Fitting a nanobody to a bacterial thioesterase

The site on this bacterial thioesterase poses a problem of mixed chemistry. Its strands place charged glutamates and arginines among nonpolar side chains, while the neighbouring loops offer acids, amides and bare backbone. A binder has to cover the greasy parts and compensate the polar groups for the water it displaces. All structures and binding changes described here are computed predictions, with no measurements behind them.

Target sequence: MGPTVVEEGEFAGWMMWPQDPFEHAAGPFYFRKDEQGPVCAFRAEERHMNGLGSLHGGCFMSFADFALFGIATDELHGSEEGGAAVTVAFNAEFLAGAKPGDWIEARGEVLKAGRSILFVRGIITANGTPCLNFSGTLKRVRR

Starting nanobody: QVQLVESGGGLVQPGRSLRLSCAASGYTGIIANMAWYRQAPGKQRELVASITIGFKPKYADSVKGRFTISRDNGKNTVYLQMNSLKPEDTAVYYCNVPSLQYWGQGTQVTVSS

Predicted structure:
């Protein structure tokens, strides 16, 4: 149910959600906390590229959706119903492309965390350069 | 290749102010996230402040209300305004780009009577 710690490789010590087949196919994508707070990342590979050799827009958006939950992890875990949520709104502006080998990273903030609705925003960078500005609204779901 | 150069350190009396700056060179785009760390003698390096474009700055509890991080996006330059300095702020201050694991050489700040 919850995330697991990656044991080997570049992302050893990062977390992932093993029970999400789409994220495994699209990513995999990883999450941890550092001294600045939640951070999500993956290393771009050839399989993430569109037909022009740049990171596929769908991969950006899939990673951004993952990052909404990563950015809001404390607010989701602090909820009374155990942290399950779904994305109900998503916006993005594509700022720049990314290439194979780039370090793709997302950071952000929770603008508001209510009983039912969370408002989250973030930015994706490739090697530090802004690539995607995004926001989303998460809705907690009952278990 | 990105190089980070810190400046603005010095010896000051308690209660005074200093302004540190860090210039990144060798990078033609905008760097989204930059940070200040410090390391006092015999202690581990600790985060002081960080800033990401579009987001509120983050601060260590020990400096909140006294220090302000800001940036000049046109030059990839980040600043740390340090007000109401205390002897406990004595340390080497380092600039860092966390996503790329780049570190500067550091600038010494000494707060002493």
């Amino acid at each position: 149910m919850g995330p697991t710690v990656v044991e080997e490789g570049e992302f050893a010590g990062w977390m992932m959600w093993p029970q999400d087949p789409f994220e495994h196919a699209a990513g995999p994508f990883y999450f941890r906390k550092d001294e600045q707070g939640p951070v999500c990342a993956f290393r771009a590979e050839e399989r993430h590229m569109n037909g022009l050799g740049s990171l596929h827009g769908g991969c950006f958006m899939s990673f951004a959706d993952f990052a909404l939950f990563g950015i809001a992890t404390d607010e989701l875990h602090g909820s009374e119903e155990g942290g399950a949520a779904v994305t109900v709104a998503f916006n993005a502006e594509f700022l720049a492309g990314a290439k194979p080998g780039d370090w793709i990273e997302a950071r952000g903030e929770v603008l508001k965390a209510g009983r039912s609705i969370l408002f989250v925003r973030g930015i994706i960078t490739a090697n530090g350069t802004p690539c995607l500005n995004f926001s989303g609204t998460l809705k907690r779901v009952r278990r | 290749q990105v190089q980070l150069v810190e400046s603005g350190g010095g010896l000051v009396q308690p209660g005074r102010s200093l302004r540190l700056s860090c210039a990144a060179s060798g990078y033609t785009g905008i760097i989204a996230n930059m940070a200040w760390y410090r390391q006092a003698p015999g202690k581990q390096r600790e985060l002081v402040a960080s800033i990401t474009i579009g987001f509120k700055p983050k601060y260590a509890d020990s400096v909140k209300g006294r220090f302000t991080i800001s940036r000049d996006n046109g030059k990839n330059t980040v600043y740390l305004q340090m007000n109401s300095l205390k002897p406990e702020d004595t340390a080497v201050y380092y600039c860092n780009v966390p996503s790329l694991q780049y570190w500067g050489q550091g600038t010494q700040v000494t707060v002493s009577s």

Residues are numbered sequentially along each chain, without an antibody numbering scheme. Each mutant is made from, and compared with, the best design so far, called the working design.

The first mutant, Y27F/S99G, leaves predicted affinity about the same. In the binder's CDR1 loop, Y27 hydrogen bonds to target N127 and T129, whereas phenylalanine, lacking the hydroxyl, only grazes N127. Position 99 in CDR3 makes little contact either way. The tyrosine's bonds seem dispensable, though new packing between binder P98 and target Q36 may compensate. Neither swap is kept.

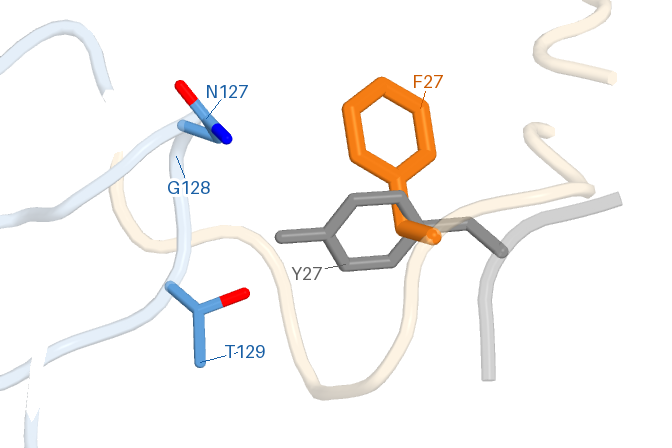
Y27F beside target N127, G128 and T129, with the old side chain gray, the new one orange and target residues blue. The close-ups each come from a single predicted structure, whose polar contacts are dashed; the text counts only contacts that most of the models share.

S50A/T52M is predicted to bind far more tightly. In CDR2, A50 gives up serine's hydrogen bond to target Q36 but still rests against it. T52 has no steady partner, while the longer methionine reaches target R107 and I123. Covering the isoleucine and the arginine's hydrocarbon stem is a plausible source of the gain, although this pair alone cannot separate the swaps. It becomes the working design.

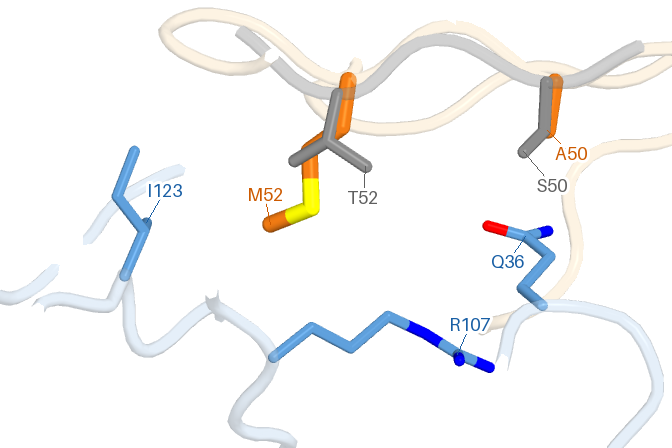
S50A/T52M with target Q36, R107 and I123.

With I53V/S99F, predicted affinity decreases. Either residue at 53 only brushes target I123. In the working design, S99 now hydrogen bonds to target E105, and phenylalanine exchanges that bond for packing against target W103, N127 and G128, while binder L100 loses its hold on N127. The new packing may not repay the loss of a partner for the carboxylate.

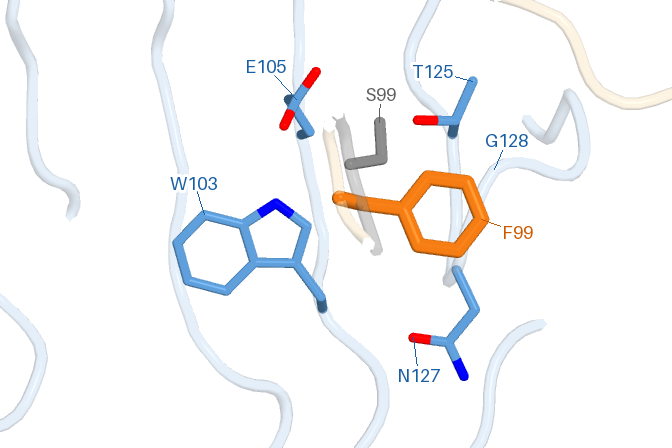
S99F among target W103, E105, N127 and G128.

P98R/L100V is predicted to impair binding severely. Valine lies against target N127 just as leucine does. R98 forms a salt bridge with target D34 and leans on Q36, but also brings its positive charge close to target R32 and R107. That repulsion may outweigh the salt bridge, so a charge's whole neighbourhood deserves checking.

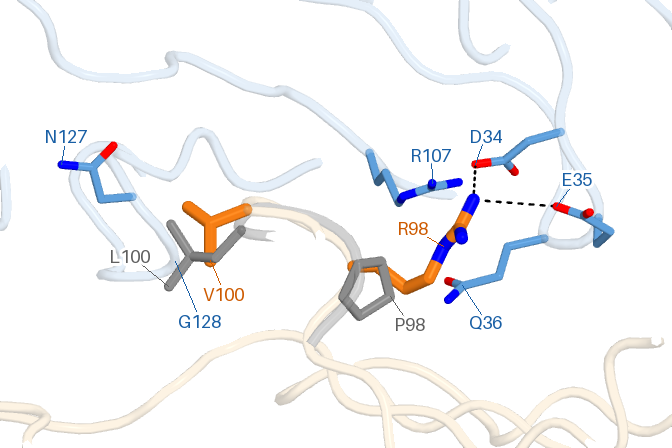
P98R/L100V near target D34, Q36, R107 and N127.

For I30Q/L100E, the predicted effect is neutral. Position 30 stays at the fringe, while E100 replaces packing on target N127 with a salt bridge to target R32. Elsewhere, binder Y37 and P98 gain contacts and Y27 loses its bonds to target T129. These changes may simply cancel, and the working design stands.

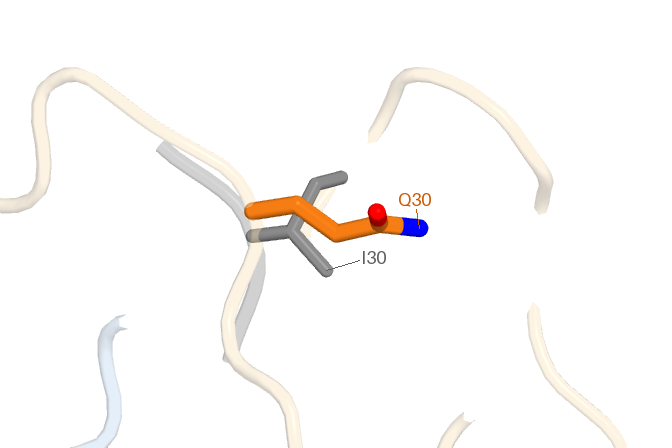
I30Q, with no target residue near enough to be drawn.

F55T/S99Y is predicted to bind much more weakly. In the working design, the F55 ring spreads across target G108, E109, R121, G122 and I123, where the glycines leave room for a flat group. Threonine is probably too small to cover this patch, and tyrosine may be too large to reproduce serine's bond to target E105. The mutant cannot be placed reliably, so both explanations are tentative.

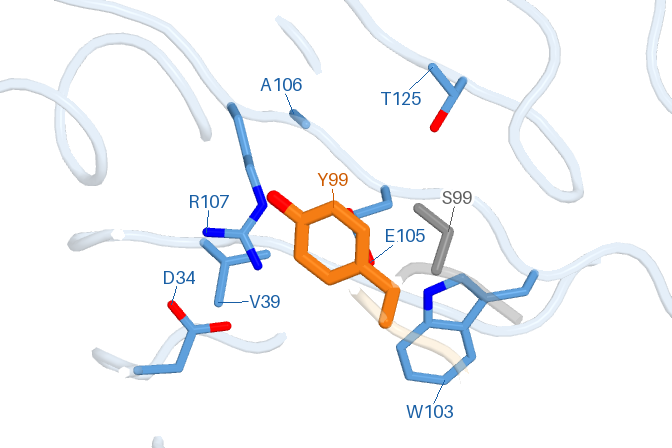
S99Y laid onto the earlier design's pose, near target V39, W103, E105 and R107.

A50S/M52L is predicted to bind about as well as the working design, which stays in place. S50 recovers its hydrogen bond to target Q36, and leucine covers target R107 and I123 as methionine does. This mutant differs from the start only at 52, which suggests that a larger nonpolar side chain there accounts for the earlier gain.

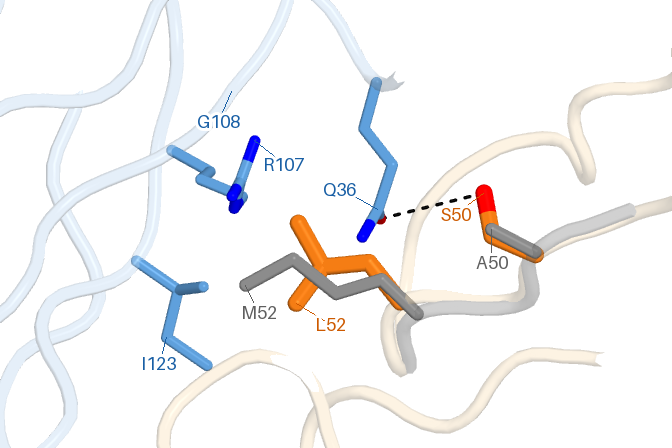
A50S/M52L with target Q36, R107, G108 and I123.

The predicted effect of F55R/P98N is negative. R55 makes a salt bridge with target E109 and a hydrogen bond to the G108 backbone, but abandons the ring's packing on target R121, G122 and I123. N98 bonds to the backbone of target G128, as several other contacts rearrange. The new polar bonds may be a poor trade for aromatic coverage.

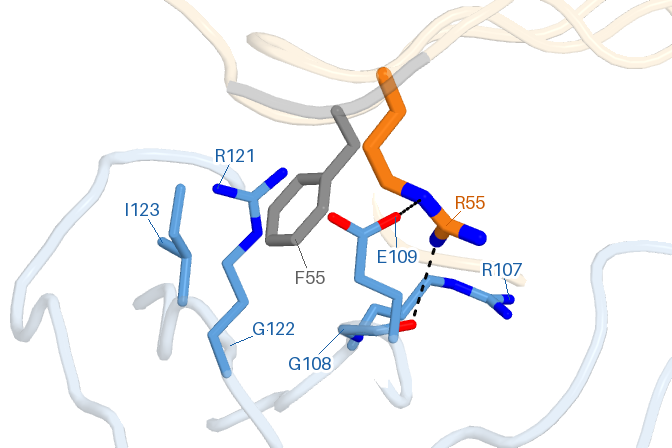
F55R over target G108, E109, R121, G122 and I123.

N33S/M52T brings a large decrease in predicted affinity. The shorter S33 loses asparagine's hydrogen bond to target Q36, and T52 lets go of target R107 and scarcely reaches I123. This fits the case for a larger residue at 52, although the lost bond may contribute too.

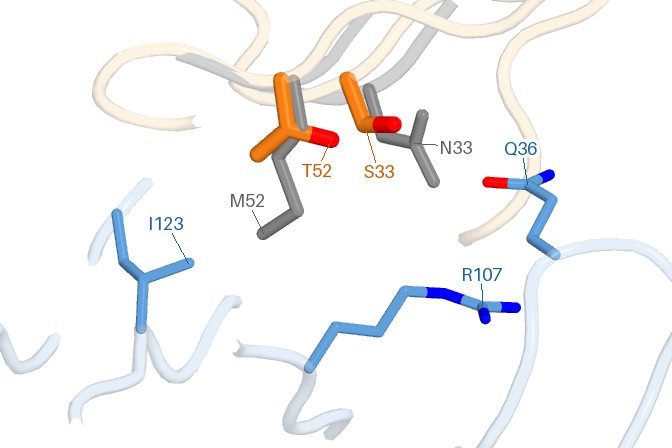
N33S/M52T beside target Q36, R107 and I123.

N33Y/F55A is predicted to bind far worse. It removes both the amide that bonds to target Q36 and the ring that covers the patch around target G108. No trustworthy arrangement of the complex emerges, so the new contacts are unknown and neither swap can be singled out.

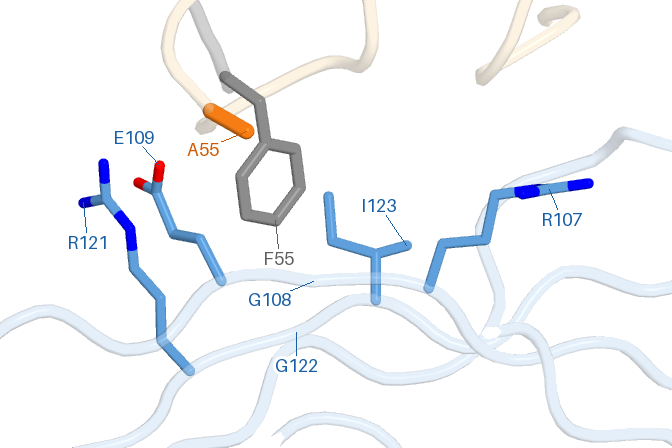
F55A with target G108, E109, R121, G122 and I123.

With P98A/S99T, predicted affinity increases. Where serine bonds only to target E105, T99 engages E105 through both backbone and side chain and also bonds to target R107. A98 makes only light contact, but replacing rigid proline may let the loop settle. Binder Y37 and Q101 gain hydrogen bonds to target Q36 and R43 respectively, while Y27 loses those to target T129. Both swaps join the working design.

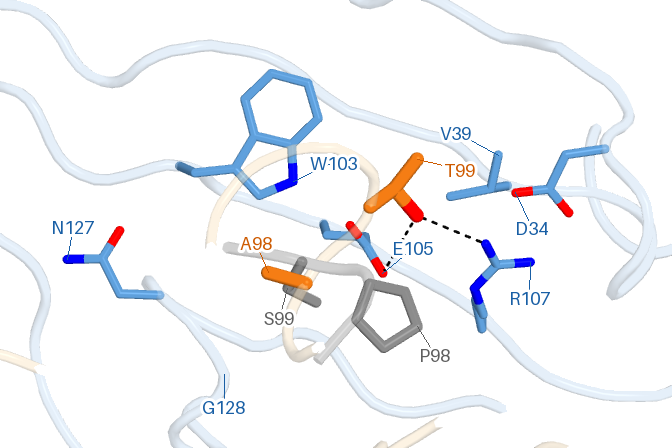
P98A/S99T among target W103, E105, R107, N127 and G128.

Y27M makes no clear difference to predicted binding and is not kept. Tyrosine bonds to the backbone of target N127 and rests on G128, while methionine merely skims target T129. As a lone swap, it offers cleaner evidence that these contacts contribute little.

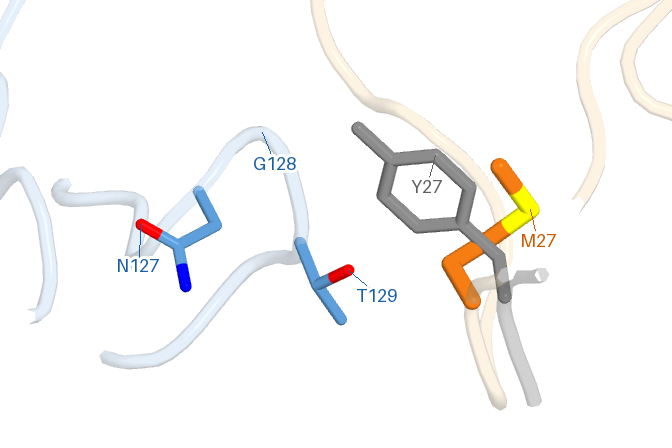
Y27M next to target N127, G128 and T129.

N33A/A98G is predicted to bind more weakly. A33 cannot hydrogen bond to target Q36, and G98 retains only a faint contact with target E105. Binder K58 also stops packing against Q36, and Q101 loses its bond to target R43. The missing amide, a more flexible CDR3, or both could be responsible.

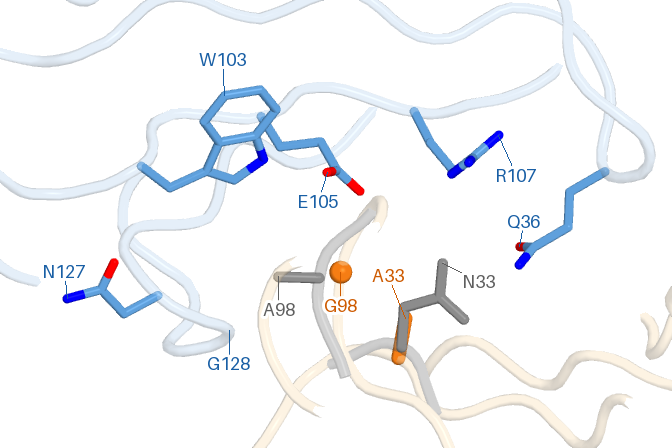
N33A/A98G with target Q36, W103, E105 and N127.

Predicted affinity holds steady with A32S, so alanine stays. Both residues sit against target P130 and form a backbone-to-backbone hydrogen bond with target G128. That bond needs no particular side chain, which probably explains why a small substitution is tolerated.

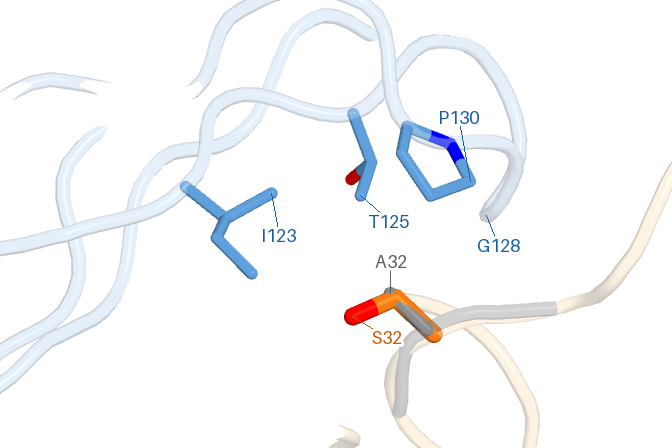
A32S near target I123, T125, G128 and P130.

L100G is predicted to improve binding. Leucine by now only grazes target R32, and glycine has no steady target contact, so the contacts do not explain the gain. Shedding a poorly used greasy side chain or freeing the loop's backbone might help. The swap is carried into the working design.

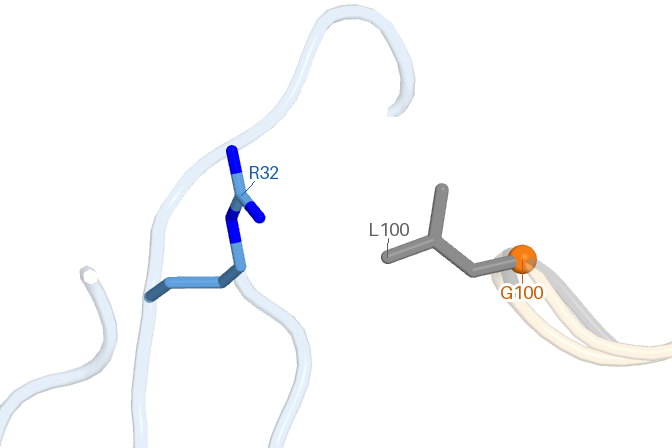
L100G beside target R32.

For I30M/N33D, the predicted effect is strongly negative. The nanobody adopts a different pose, with the formerly peripheral position 30 packing and backbone bonding against target V5, and D33 resting on target P3. The bond from N33 to target Q36 is gone. Aspartate lacks asparagine's donor group and may sit badly near an acidic loop, though M30 could also drive the shift.

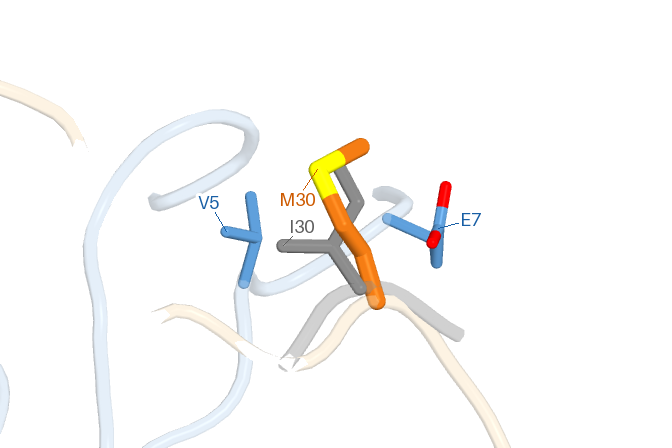
I30M near target V5 and E7, with the old binder laid onto the new pose.

Predicted affinity decreases sharply with F55T/T99R. The swaps remove the aromatic ring and the threonine that bonds to target E105 and R107. Arginine could in principle pair with E105, but it is much longer and might be repelled by R107. The modelled pose is too uncertain to check this.

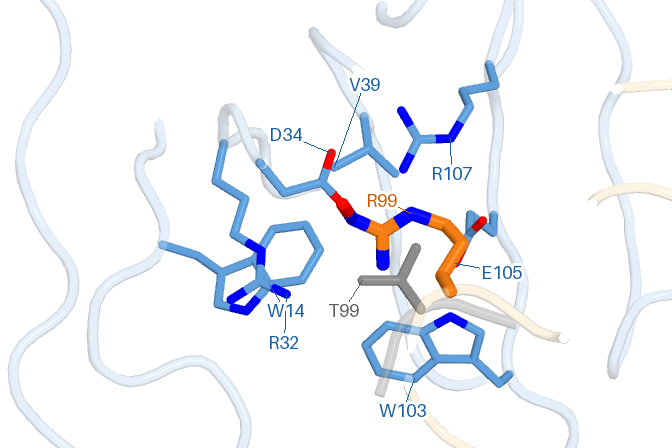
T99R among target R32, D34, W103, E105 and R107.

Y27K/K58G is predicted to bind worse. K27 loses tyrosine's bond to the backbone of target N127, while G58 gives up both packing on target Q36 and a hydrogen bond to its backbone. Since position 27 tolerates other swaps, losing K58 is the likelier cause, though a new charge at 27 may also matter.

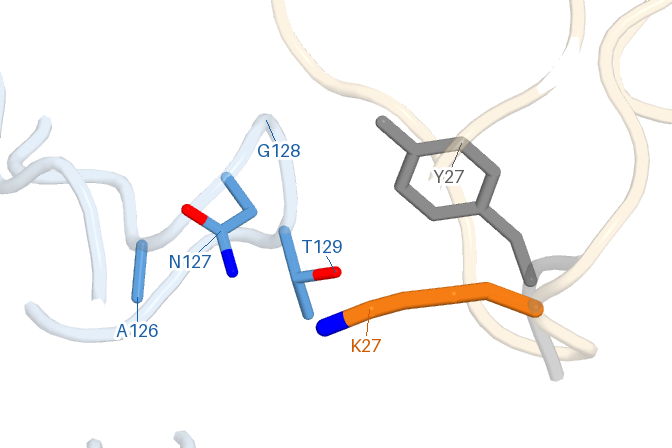
Y27K with target A126, N127, G128 and T129.

The best design overall is S50A/T52M/P98A/S99T/L100G. It is predicted to bind far more tightly than the start, with a confidently modelled interface.

Final sequence: QVQLVESGGGLVQPGRSLRLSCAASGYTGIIANMAWYRQAPGKQRELVAAIMIGFKPKYADSVKGRFTISRDNGKNTVYLQMNSLKPEDTAVYYCNVATGQYWGQGTQVTVSS

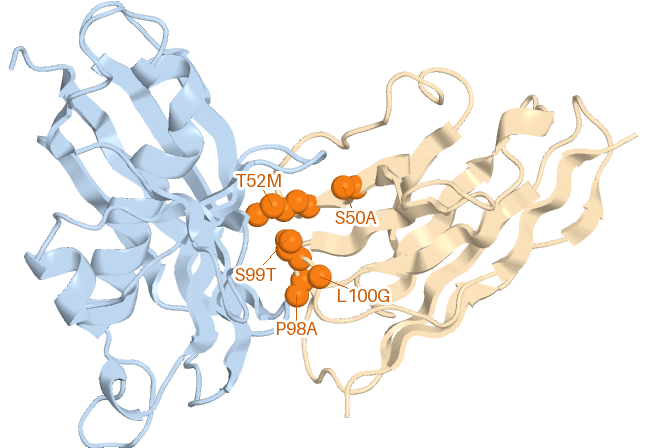
The whole final complex, with the target pale blue, the binder pale orange and side chains that differ from the start as orange spheres.

Against this target, the predictions favor nonpolar coverage of the strands from CDR2. That means methionine or leucine at binder position 52, over target R107 and I123, and phenylalanine at 55, over the patch around target G108. They also favor keeping binder N33 and K58 as hydrogen bond partners for target Q36. Every mutant altering 33, 55 or 58 is predicted to bind worse, although each carries a second swap.

In CDR3, the predictions favor small residues: alanine at 98 together with a threonine at 99 that bonds to target E105 and R107, followed by glycine at 100. Binder positions 27, 32 and 50 allow some variation. The changes to avoid appear to be shrinking 52 or 55, putting a bulky side chain at 99, and placing positive charge beside target R32 and R107. None of the mutants that gains a salt bridge improves predicted binding, so well-fitted packing and hydrogen bonds look like the better route on this charged surface.